How can a small helical protein hold a surface that is greasy in the middle, acidic at one edge and looped at the other? The middle wants close-fitting hydrophobic side chains, the acidic edge wants positive charge, and the loop wants partners for its exposed backbone. The target is the glycine cleavage system transcriptional repressor, a bacterial protein. Structures and outcomes here are all computed: a model's judgement of each predicted interface, not a laboratory test, ranks every mutant.

The target's sequence: MKHLALAVISKPQFKLMHELLKFVRSCGCNVIEMRWFNPGNEAIGFYLLGGNWNNIAKLEAGIPNIERKYEVTILPRRVELRDAQPDRLLYTIYIMALDRPGILEEVMGFLSGEDVEAVDINGYVFEGRYTKAPISSVSISIAVPSAVLISDFRERFIGFCDDLNLDATLEPDKS

The starting binder, the first reference: MSEELERRFQEARARILRTFFSVHEDMRANGASMEDIERFADAVVQMLQRLREARQEERRRARQ

In silico complex, binder last:
């Protein structure tokens, strides 16, 4: 099985998601993963597709017509799926602070220096009427090497965030 | 500051943070207005600031 990633950007269109899914199906491709959201006045989608080499080639060849028909931008990339990583454990970081440039860059730098992978990141900025400043909230799902003593990692992370005036915690991944 | 007091501070902060992210997700799922979400985030940051001030006061007392 071959895999194709699509990044899709367009103006929000009422039927676009369904039309894109019909196109994918018509090429014989299967949707393995999909995310769709609307930042500002745009729609953004991510698709991970599966199929044989003929299915993928047909889809790639059809993209320009879809782009013109719906005035959408589609960036395709053939990809290999990653192997499972059983030597890592999942945790979640929660961070809140008065917003400023660099918060995510600083945190990602710490994680990289600890050989810790961020696997999902969600961030929001809210207007702070009472605090009179924007408020940043970030959640990060991280994969920590199982050889790392988590209590020591937590202590280093919390200390790092305290030095940067970030209120943060590290939680086990609970579902 | 004692290790026990520091642990209680971190636990309290963790509970406040966990609550914010859980409630925010619920508010978005139920169609809450951006104004209500912003008011909630504002209140949560105020609680975190008060907690930080309490932590600093305890550290000053421990130095005496």
């Amino acid at each position: 099985m071959k895999h194709l990633a699509l990044a899709v950007i367009s103006k929000p269109q009422f039927k676009l998601m369904h039309e894109l899914l019909k196109f994918v199906r018509s090429c014989g491709c299967n949707v393995i993963e999909m995310r769709w959201f609307n930042p500002g006045n745009e729609a953004i989608g991510f698709y991970l597709l599966g199929g044989n080499w003929n299915n993928i080639a047909k889809l790639e060849a059809g993209i320009p017509n879809i782009e013109r028909k719906y005035e959408v931008t589609i960036l395709p990339r053939r990809v290999e799926l990653r192997d499972a990583q059983p030597d890592r454990l999942l945790y979640t970081i929660y961070i809140m602070a008065l917003d400023r440039p660099g918060i995510l860059e600083e945190v990602m730098g710490f994680l990289s220096g600890e050989d810790v992978e961020a696997v999902d990141i969600n961030g929001y900025v809210f207007e702070g009427r009472y605090t009179k400043a924007p408020i940043s909230s970030v959640s990060i799902s991280i994969a920590v090497p199982s050889a790392v003593l988590i209590s020591d990692f937590r202590e280093r992370f919390i200390g790092f965030c305290d030095d940067l005036n970030l209120d943060a915690t590290l939680e086990p991944d609970k579902s | 500051m004692s290790e026990e007091l520091e642990r209680r501070f971190q636990e309290a902060r963790a509970r406040i943070l966990r609550t914010f992210f859980s409630v925010h997700e619920d508010m978005r799922a139920n169609g809450a207005s951006m104004e209500d979400i912003e008011r909630f985030a504002d209140a949560v940051v105020q609680m975190l600031q008060r907690l930080r001030e309490a932590r600093q006061e305890e550290r000053r007392r421990a130095r005496q």

Where do these features lie? The target's greasy strands include Met96 and Phe126, its acidic edge Asp162, Asp167 and Glu171, and its loop Glu127 to Thr131. The binder lays two helices across them.

### Leu17 and Asp42

What do two replacements, leucine 17 to isoleucine in the first helix and aspartate 42 to glycine in the second, do together? The modelled interface deteriorates, so the reference stays. Leu17 packs against the target's Met96, Ala168 and Thr169; Ile17 loses Met96 and touches Asp167 instead. Asp42 hydrogen-bonds to the loop backbone at Arg129, Tyr130 and Thr131, whereas Gly42 has no side chain to do so. That loss probably contributes, but the pair cannot be separated.

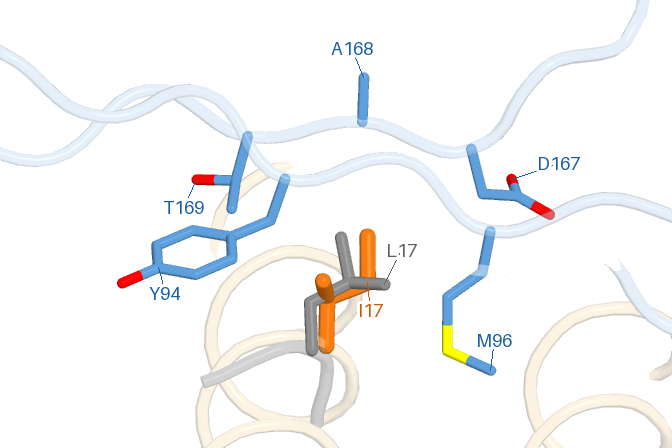
Leucine 17 to isoleucine, with the old side chain in gray, the new one in orange and target residues including Met96, Ala168 and Thr169 in blue. Here and below, any dashes link polar atoms that lie close in one sampled model; the text follows the consensus of the predictions, so the two can differ.

### Glu38 and Gln46

What if glutamate 38 to asparagine and glutamine 46 to arginine, both in the second helix, are made at once? Predicted binding is improved, and this mutant becomes the reference. Glu38 sits over the target's Phe126 and Glu127, bonding to the backbone of Glu127. Asn38 keeps that bond but not the Phe126 packing, while Arg46 still lies on Tyr130, as Gln46 did. One plausible reason is that Asn38 no longer sets a negative charge beside Glu127, though Arg46 may matter as much.

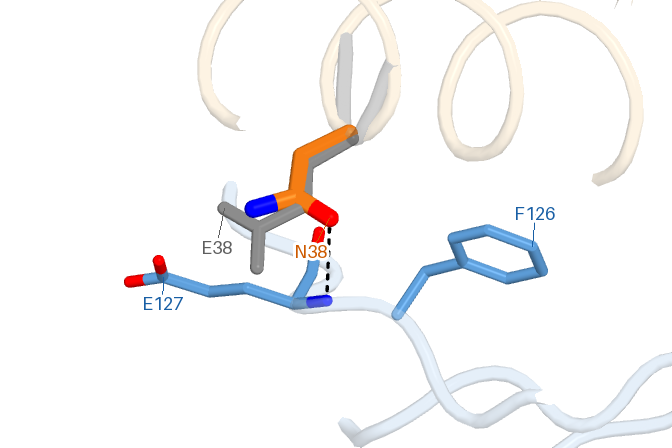
Glutamate 38 to asparagine, beside the target's Phe126 and Glu127.

### Arg13 and Arg18

Can the first helix manage with arginine 13 to lysine and arginine 18 to alanine? It underperforms in silico by a wide margin, and the reference is unchanged. Arg13 forms salt bridges with the target's Asp162 and Asp167. Lys13 keeps only the one to Asp162, though it gains a hydrogen bond to the backbone of Ala168. Arg18 pairs with Glu171, and Ala18 reaches nothing. The likely cost is lost charge pairing at the acidic edge, in shares that this mutant cannot assign.

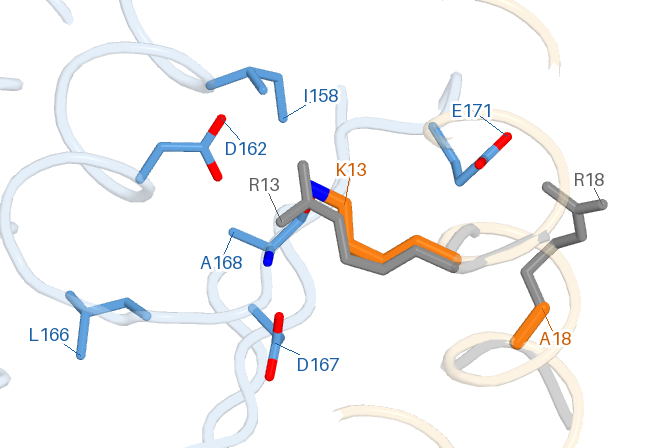
Arginine 13 to lysine and arginine 18 to alanine, near the target's Asp162, Asp167 and Glu171.

### Leu17 and Arg28

Does a longer, more flexible side chain help, in leucine 17 to methionine, when arginine 28 to glutamate comes with it? There is a large predicted loss, and the reference holds. Met17 actually touches more of the target than Leu17 does, adding Tyr94, Ile95 and Asp167. Near the other end of the first helix, Glu28 still packs on Tyr124 but loses Arg28's hydrogen bond to it. The contacts do not settle the matter; the reversed charge at 28 may contribute.

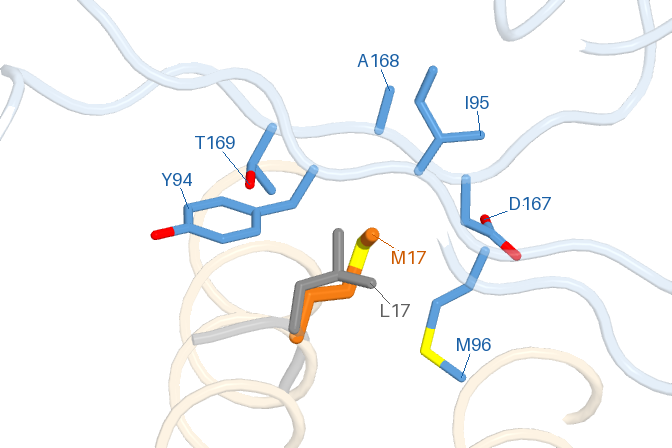
Leucine 17 to methionine, near the target's Tyr94, Met96 and Thr169.

### Arg13 and His24

And arginine 13 to serine with histidine 24 to tyrosine, both in the first helix? Predicted binding is much weaker, so neither replacement is kept. Ser13 is too short to hold the target's Asp162 or Asp167, and although the binder's Arg52 now also pairs with Asp162, that does not rescue the design. Tyr24 stays on Phe126 but leaves Tyr124, which His24 also touches. Loss of the positive charge at 13 is a reasonable suspect, with Tyr24 not cleared.

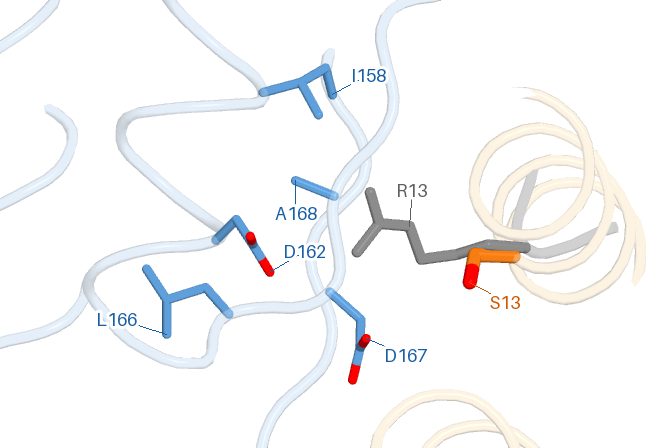
Arginine 13 to serine, near the target's Asp162, Asp167 and Ala168.

### Arg13

What does arginine 13 to tyrosine do on its own? The modelled interface deteriorates sharply, and the reference remains. Here the loss belongs to a single replacement. The model does not place Tyr13 reliably, so its new contacts cannot be read. What is clear is that an uncharged aromatic ring takes the place of a side chain that pairs with the target's Asp162 and Asp167, and the missing charge is the likeliest reason.

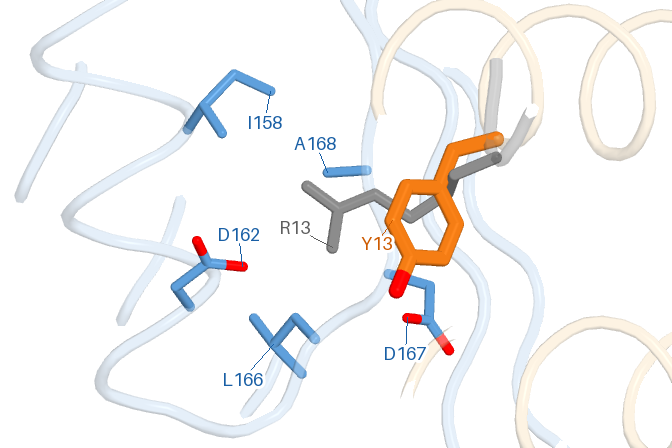
Arginine 13 to tyrosine, near the target's Asp162 and Asp167.

### His24 and Arg55

How do histidine 24 to phenylalanine, in the first helix, and arginine 55 to glutamate, in the second, fare together? Predicted binding is essentially unchanged, and the reference is kept. Phe24 rests on the target's Tyr124 and Phe126 just as His24 does, which suits an aromatic patch. Arg55 makes a salt bridge with Asp162, while Glu55 puts a like charge near it. That looks unfavourable, yet no net loss appears; either the bridge matters little or Phe24 offsets it.

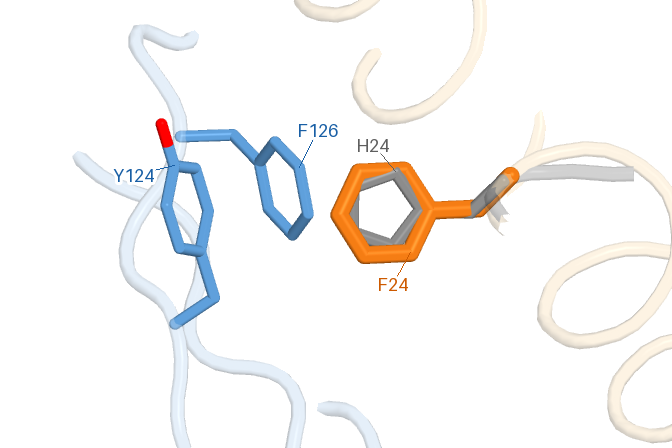
Histidine 24 to phenylalanine, beside the target's Tyr124 and Phe126.

### Val45

Is there room for more bulk in the second helix, with valine 45 to methionine? This mutant outperforms the reference in silico and replaces it. Val45 packs on the target's Thr131 and Ile135; Met45 keeps both and adds Ala97. Since nothing else is replaced, the gain belongs to this position, and the extra hydrophobic reach is the probable reason. It outweighs the loss of Arg28's hydrogen bond to Tyr124.

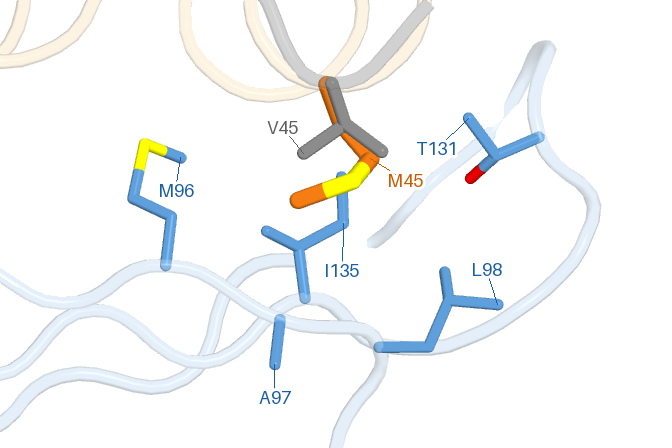
Valine 45 to methionine, near the target's Ala97, Thr131 and Ile135.

### Arg52

Does the second helix need its charge at the acidic edge, or will arginine 52 to asparagine do? Predicted binding is about the same, so the reference stays. Arg52 forms a salt bridge with the target's Asp167, and Asn52 makes a hydrogen bond to the same residue. A polar link seems to be enough here, perhaps because the binder's Arg13 also pairs with Asp167.

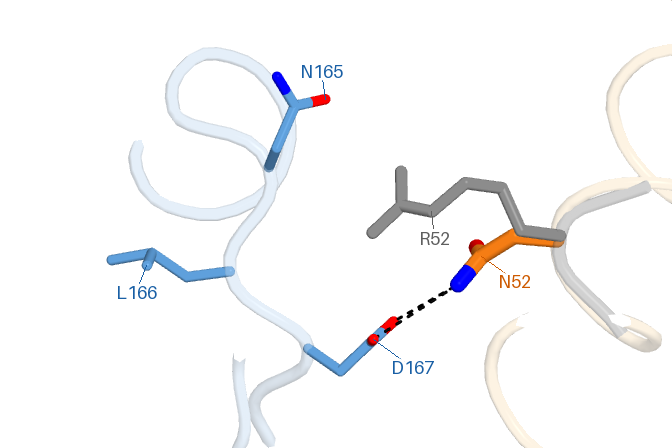
Arginine 52 to asparagine, near the target's Asn165, Leu166 and Asp167.

### Leu5 and Ala54

What about two positions away from the target, leucine 5 to glutamine in the first helix and alanine 54 to leucine in the second? There is no real predicted change, and the reference is retained. Neither position has a steady contact with the target before or after. The only shift is that Asp42 no longer packs on Arg129, with no visible consequence. Such positions offer little direct leverage on the interface.

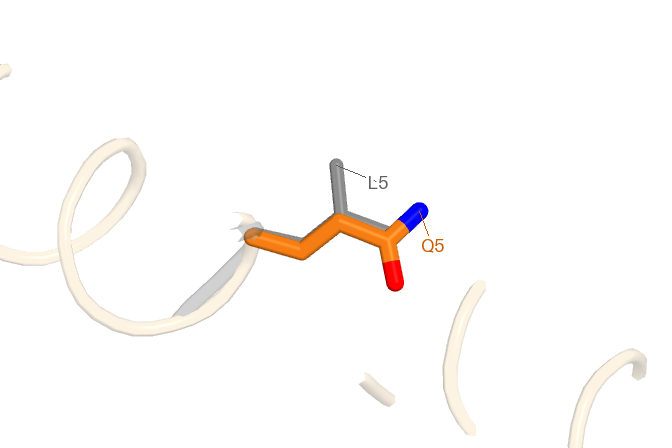
Leucine 5 to glutamine, with no target residue close enough to be drawn.

### Phe20 and Arg39

What follows from phenylalanine 20 to alanine in the first helix, alongside arginine 39 to glutamine in the second? Predicted binding is greatly reduced, and the reference stands. Phe20 packs on the target's Met96, Phe126 and Ser137, at the greasy centre, and Ala20 reaches none of them. Arg39 only grazes Arg129, and Gln39 loses even that. The emptied hydrophobic pocket is the more likely cause, although the two are not tested apart.

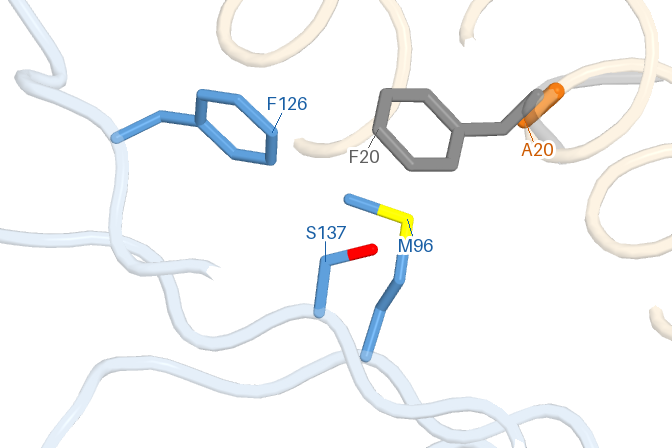
Phenylalanine 20 to alanine, near the target's Met96, Phe126 and Ser137.

### Arg18 and Arg28

Can grease stand in for charge in arginine 18 to isoleucine, with arginine 28 to glycine further along the same helix? The mutant underperforms in silico, and the reference is kept. Ile18 still packs on the target's Glu171 but cannot form Arg18's salt bridge. Gly28 gives up the packing on Tyr124. An uncharged side chain is a poor match for a glutamate, which may explain part of the loss; the rest could come from position 28.

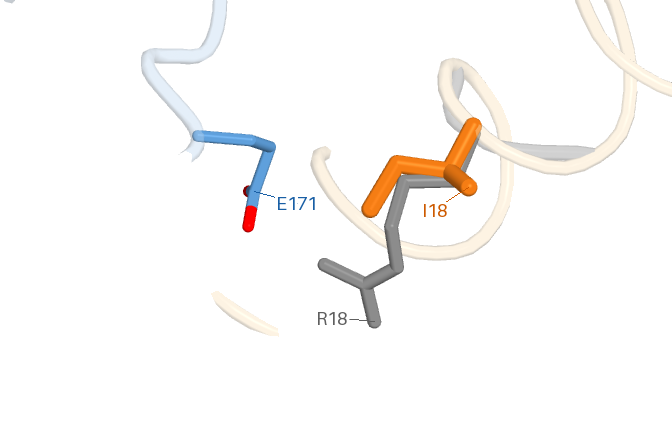
Arginine 18 to isoleucine, beside the target's Glu171.

### Ser2

Does the loose start of the chain matter, in serine 2 to threonine? Predicted binding is unchanged, and the reference carries on. Ser2 lies in a loop before the first helix and has no steady contact with the target; nor does Thr2. The replacement is also mild, adding one methyl group to a small polar side chain.

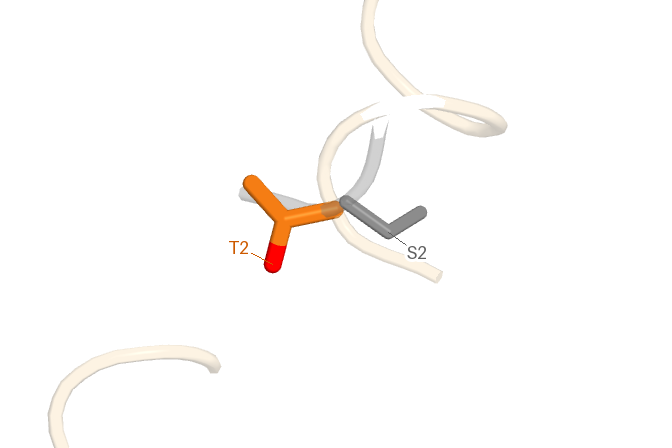
Serine 2 to threonine, with no target residue close enough to be drawn.

### Leu17 and Phe20

Could the greasy centre be repacked, with leucine 17 to phenylalanine and phenylalanine 20 to methionine? A large predicted loss follows, and the reference remains. In the reference, Leu17 covers the target's Met96, Ala168 and Thr169, while Phe20 covers Met96, Phe126 and Ser137. The model cannot place either new side chain with confidence, so no new contacts can be described. A mismatch in size and shape is possible, but neither replacement can be singled out.

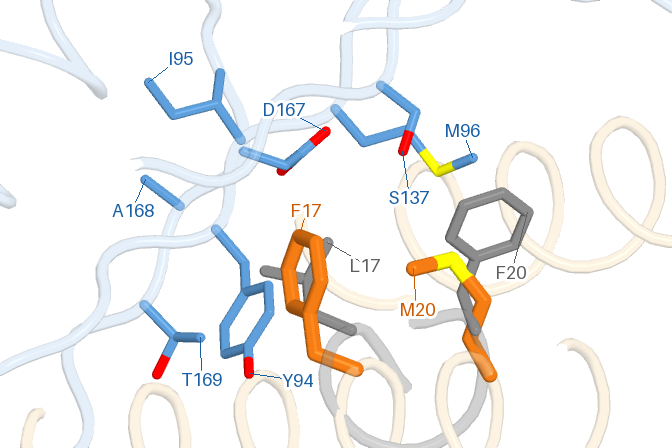
Leucine 17 to phenylalanine and phenylalanine 20 to methionine, near the target's Met96, Ser137 and Thr169.

### Met47 and Gln49

What happens when methionine 47 to glutamine and glutamine 49 to methionine are combined in the second helix? The modelled interface improves, and this mutant becomes the reference. The contacts do not say why. Position 47 has no steady contact with the target either way, and position 49 merely brushes it: Gln49 at Leu98 and Thr131, Met49 at Thr131 alone. The gain belongs to the pair, its cause open.

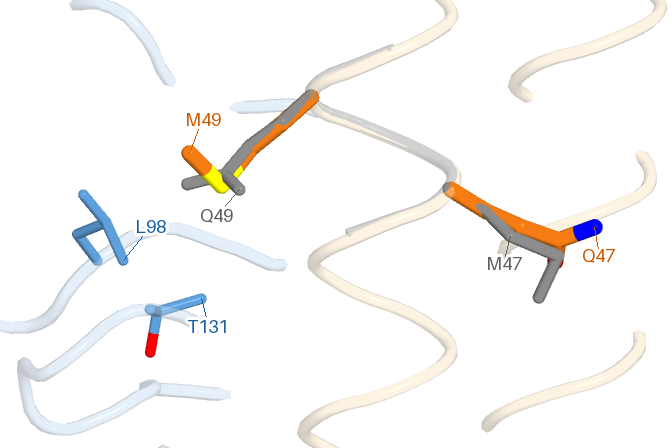
Glutamine 49 to methionine and methionine 47 to glutamine, near the target's Leu98 and Thr131.

### Met45

How much does the side chain at 45 contribute, judged by methionine 45 to glycine? Predicted binding is weaker, and the reference keeps Met45. That residue packs on the target's Ala97, Thr131 and Ile135, while Gly45 only skims the last two. Met49 moves onto Thr131 but does not make up the difference. With one replacement made, the lost hydrophobic bulk is the natural explanation.

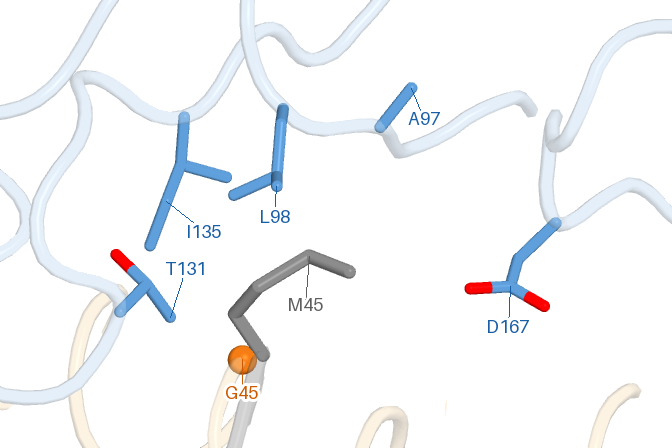
Methionine 45 to glycine, near the target's Ala97, Thr131 and Ile135.

### Arg28 and Asp42

Do arginine 28 to leucine and aspartate 42 to glutamate upset the two helices? Predicted binding is about the same, and the reference stays. Leu28 packs on the target's Tyr124 as Arg28 does. Glu42 keeps the acid, and with it the hydrogen bonds to the backbone of Arg129, Tyr130 and Thr131. Met45 and Arg46 each lose a contact, on Thr131 and Tyr130, without a visible net cost. Conserved chemistry at both places probably accounts for the tie.

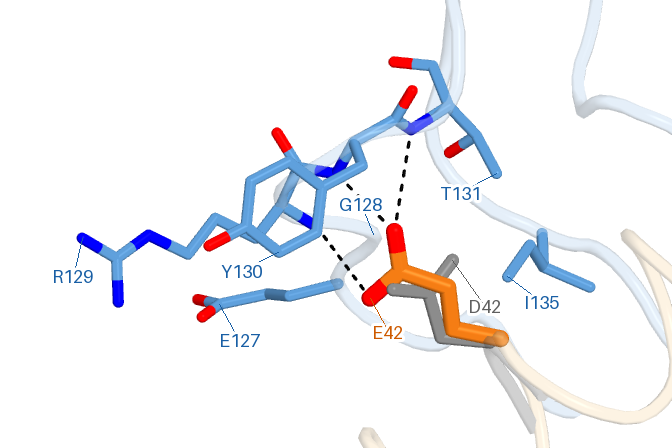
Aspartate 42 to glutamate, near the target's Arg129, Tyr130 and Thr131.

### Arg13 and Arg28

And if arginine 28 to leucine is joined by arginine 13 to leucine? The modelled interface deteriorates, so the reference is not replaced. Leu13 still packs on the target's Asp167 but has no charge to pair with it or with Asp162. Leu28 holds Tyr124 as before. Because Leu28 also occurs in a mutant that shows no loss, position 13 is the likelier source, though not a proven one.

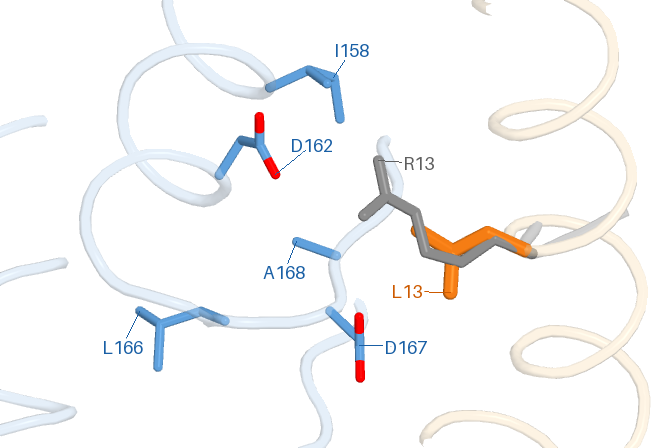
Arginine 13 to leucine, near the target's Asp162, Asp167 and Ala168.

### The design that remains

Which design leads at the end? It is the reference carrying Asn38, Met45, Arg46, Gln47 and Met49, with a large predicted gain over the start: MSEELERRFQEARARILRTFFSVHEDMRANGASMEDINRFADAVMRQLMRLREARQEERRRARQ

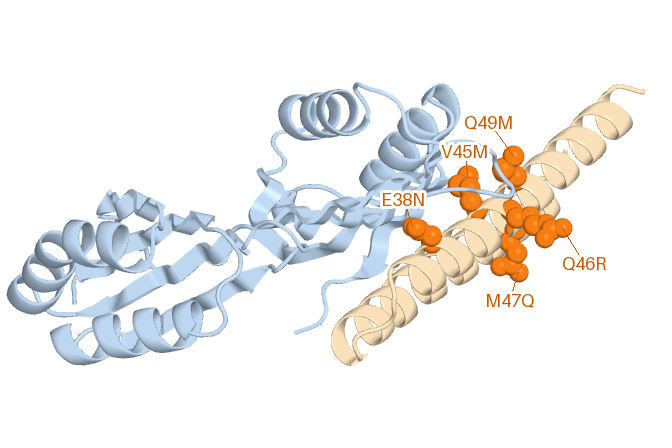
The whole final complex, with the target in pale blue, the binder in pale orange and the side chains that differ from the start as orange spheres.

### What this target wants

What do the predictions favor in a binder for this site? At the acidic edge, they favor arginine at 13, facing Asp162 and Asp167: tyrosine alone costs heavily, and lysine, serine and leucine all appear in losing pairs. Arginine at 18, facing Glu171, looks valuable too, though its alanine and isoleucine mutants each carry a second replacement. Positions 52 and 55 seem more forgiving.

And in the greasy middle? Leucine at 17 and phenylalanine at 20 are the safest choices, since every mutant that alters them loses, always in company. Methionine at 45 has the clearest support, beating both valine and glycine in single replacements. Beside Tyr124 and Phe126, position 24 appears to accept phenylalanine as well as histidine, and position 28 can probably be leucine.

At the loop, an acid at 42 that reaches the backbone is favored; glutamate appears to serve as well as aspartate, while glycine occurs in a losing pair. Asparagine 38 with arginine 46 is favored as a pair, as is glutamine 47 with methionine 49, for reasons the contacts leave open.

What should be avoided? Chiefly, removing positive charge at 13, hollowing out the greasy centre, and counting contacts as proof, since Met17 touches more of the target in a mutant that is predicted to be much weaker.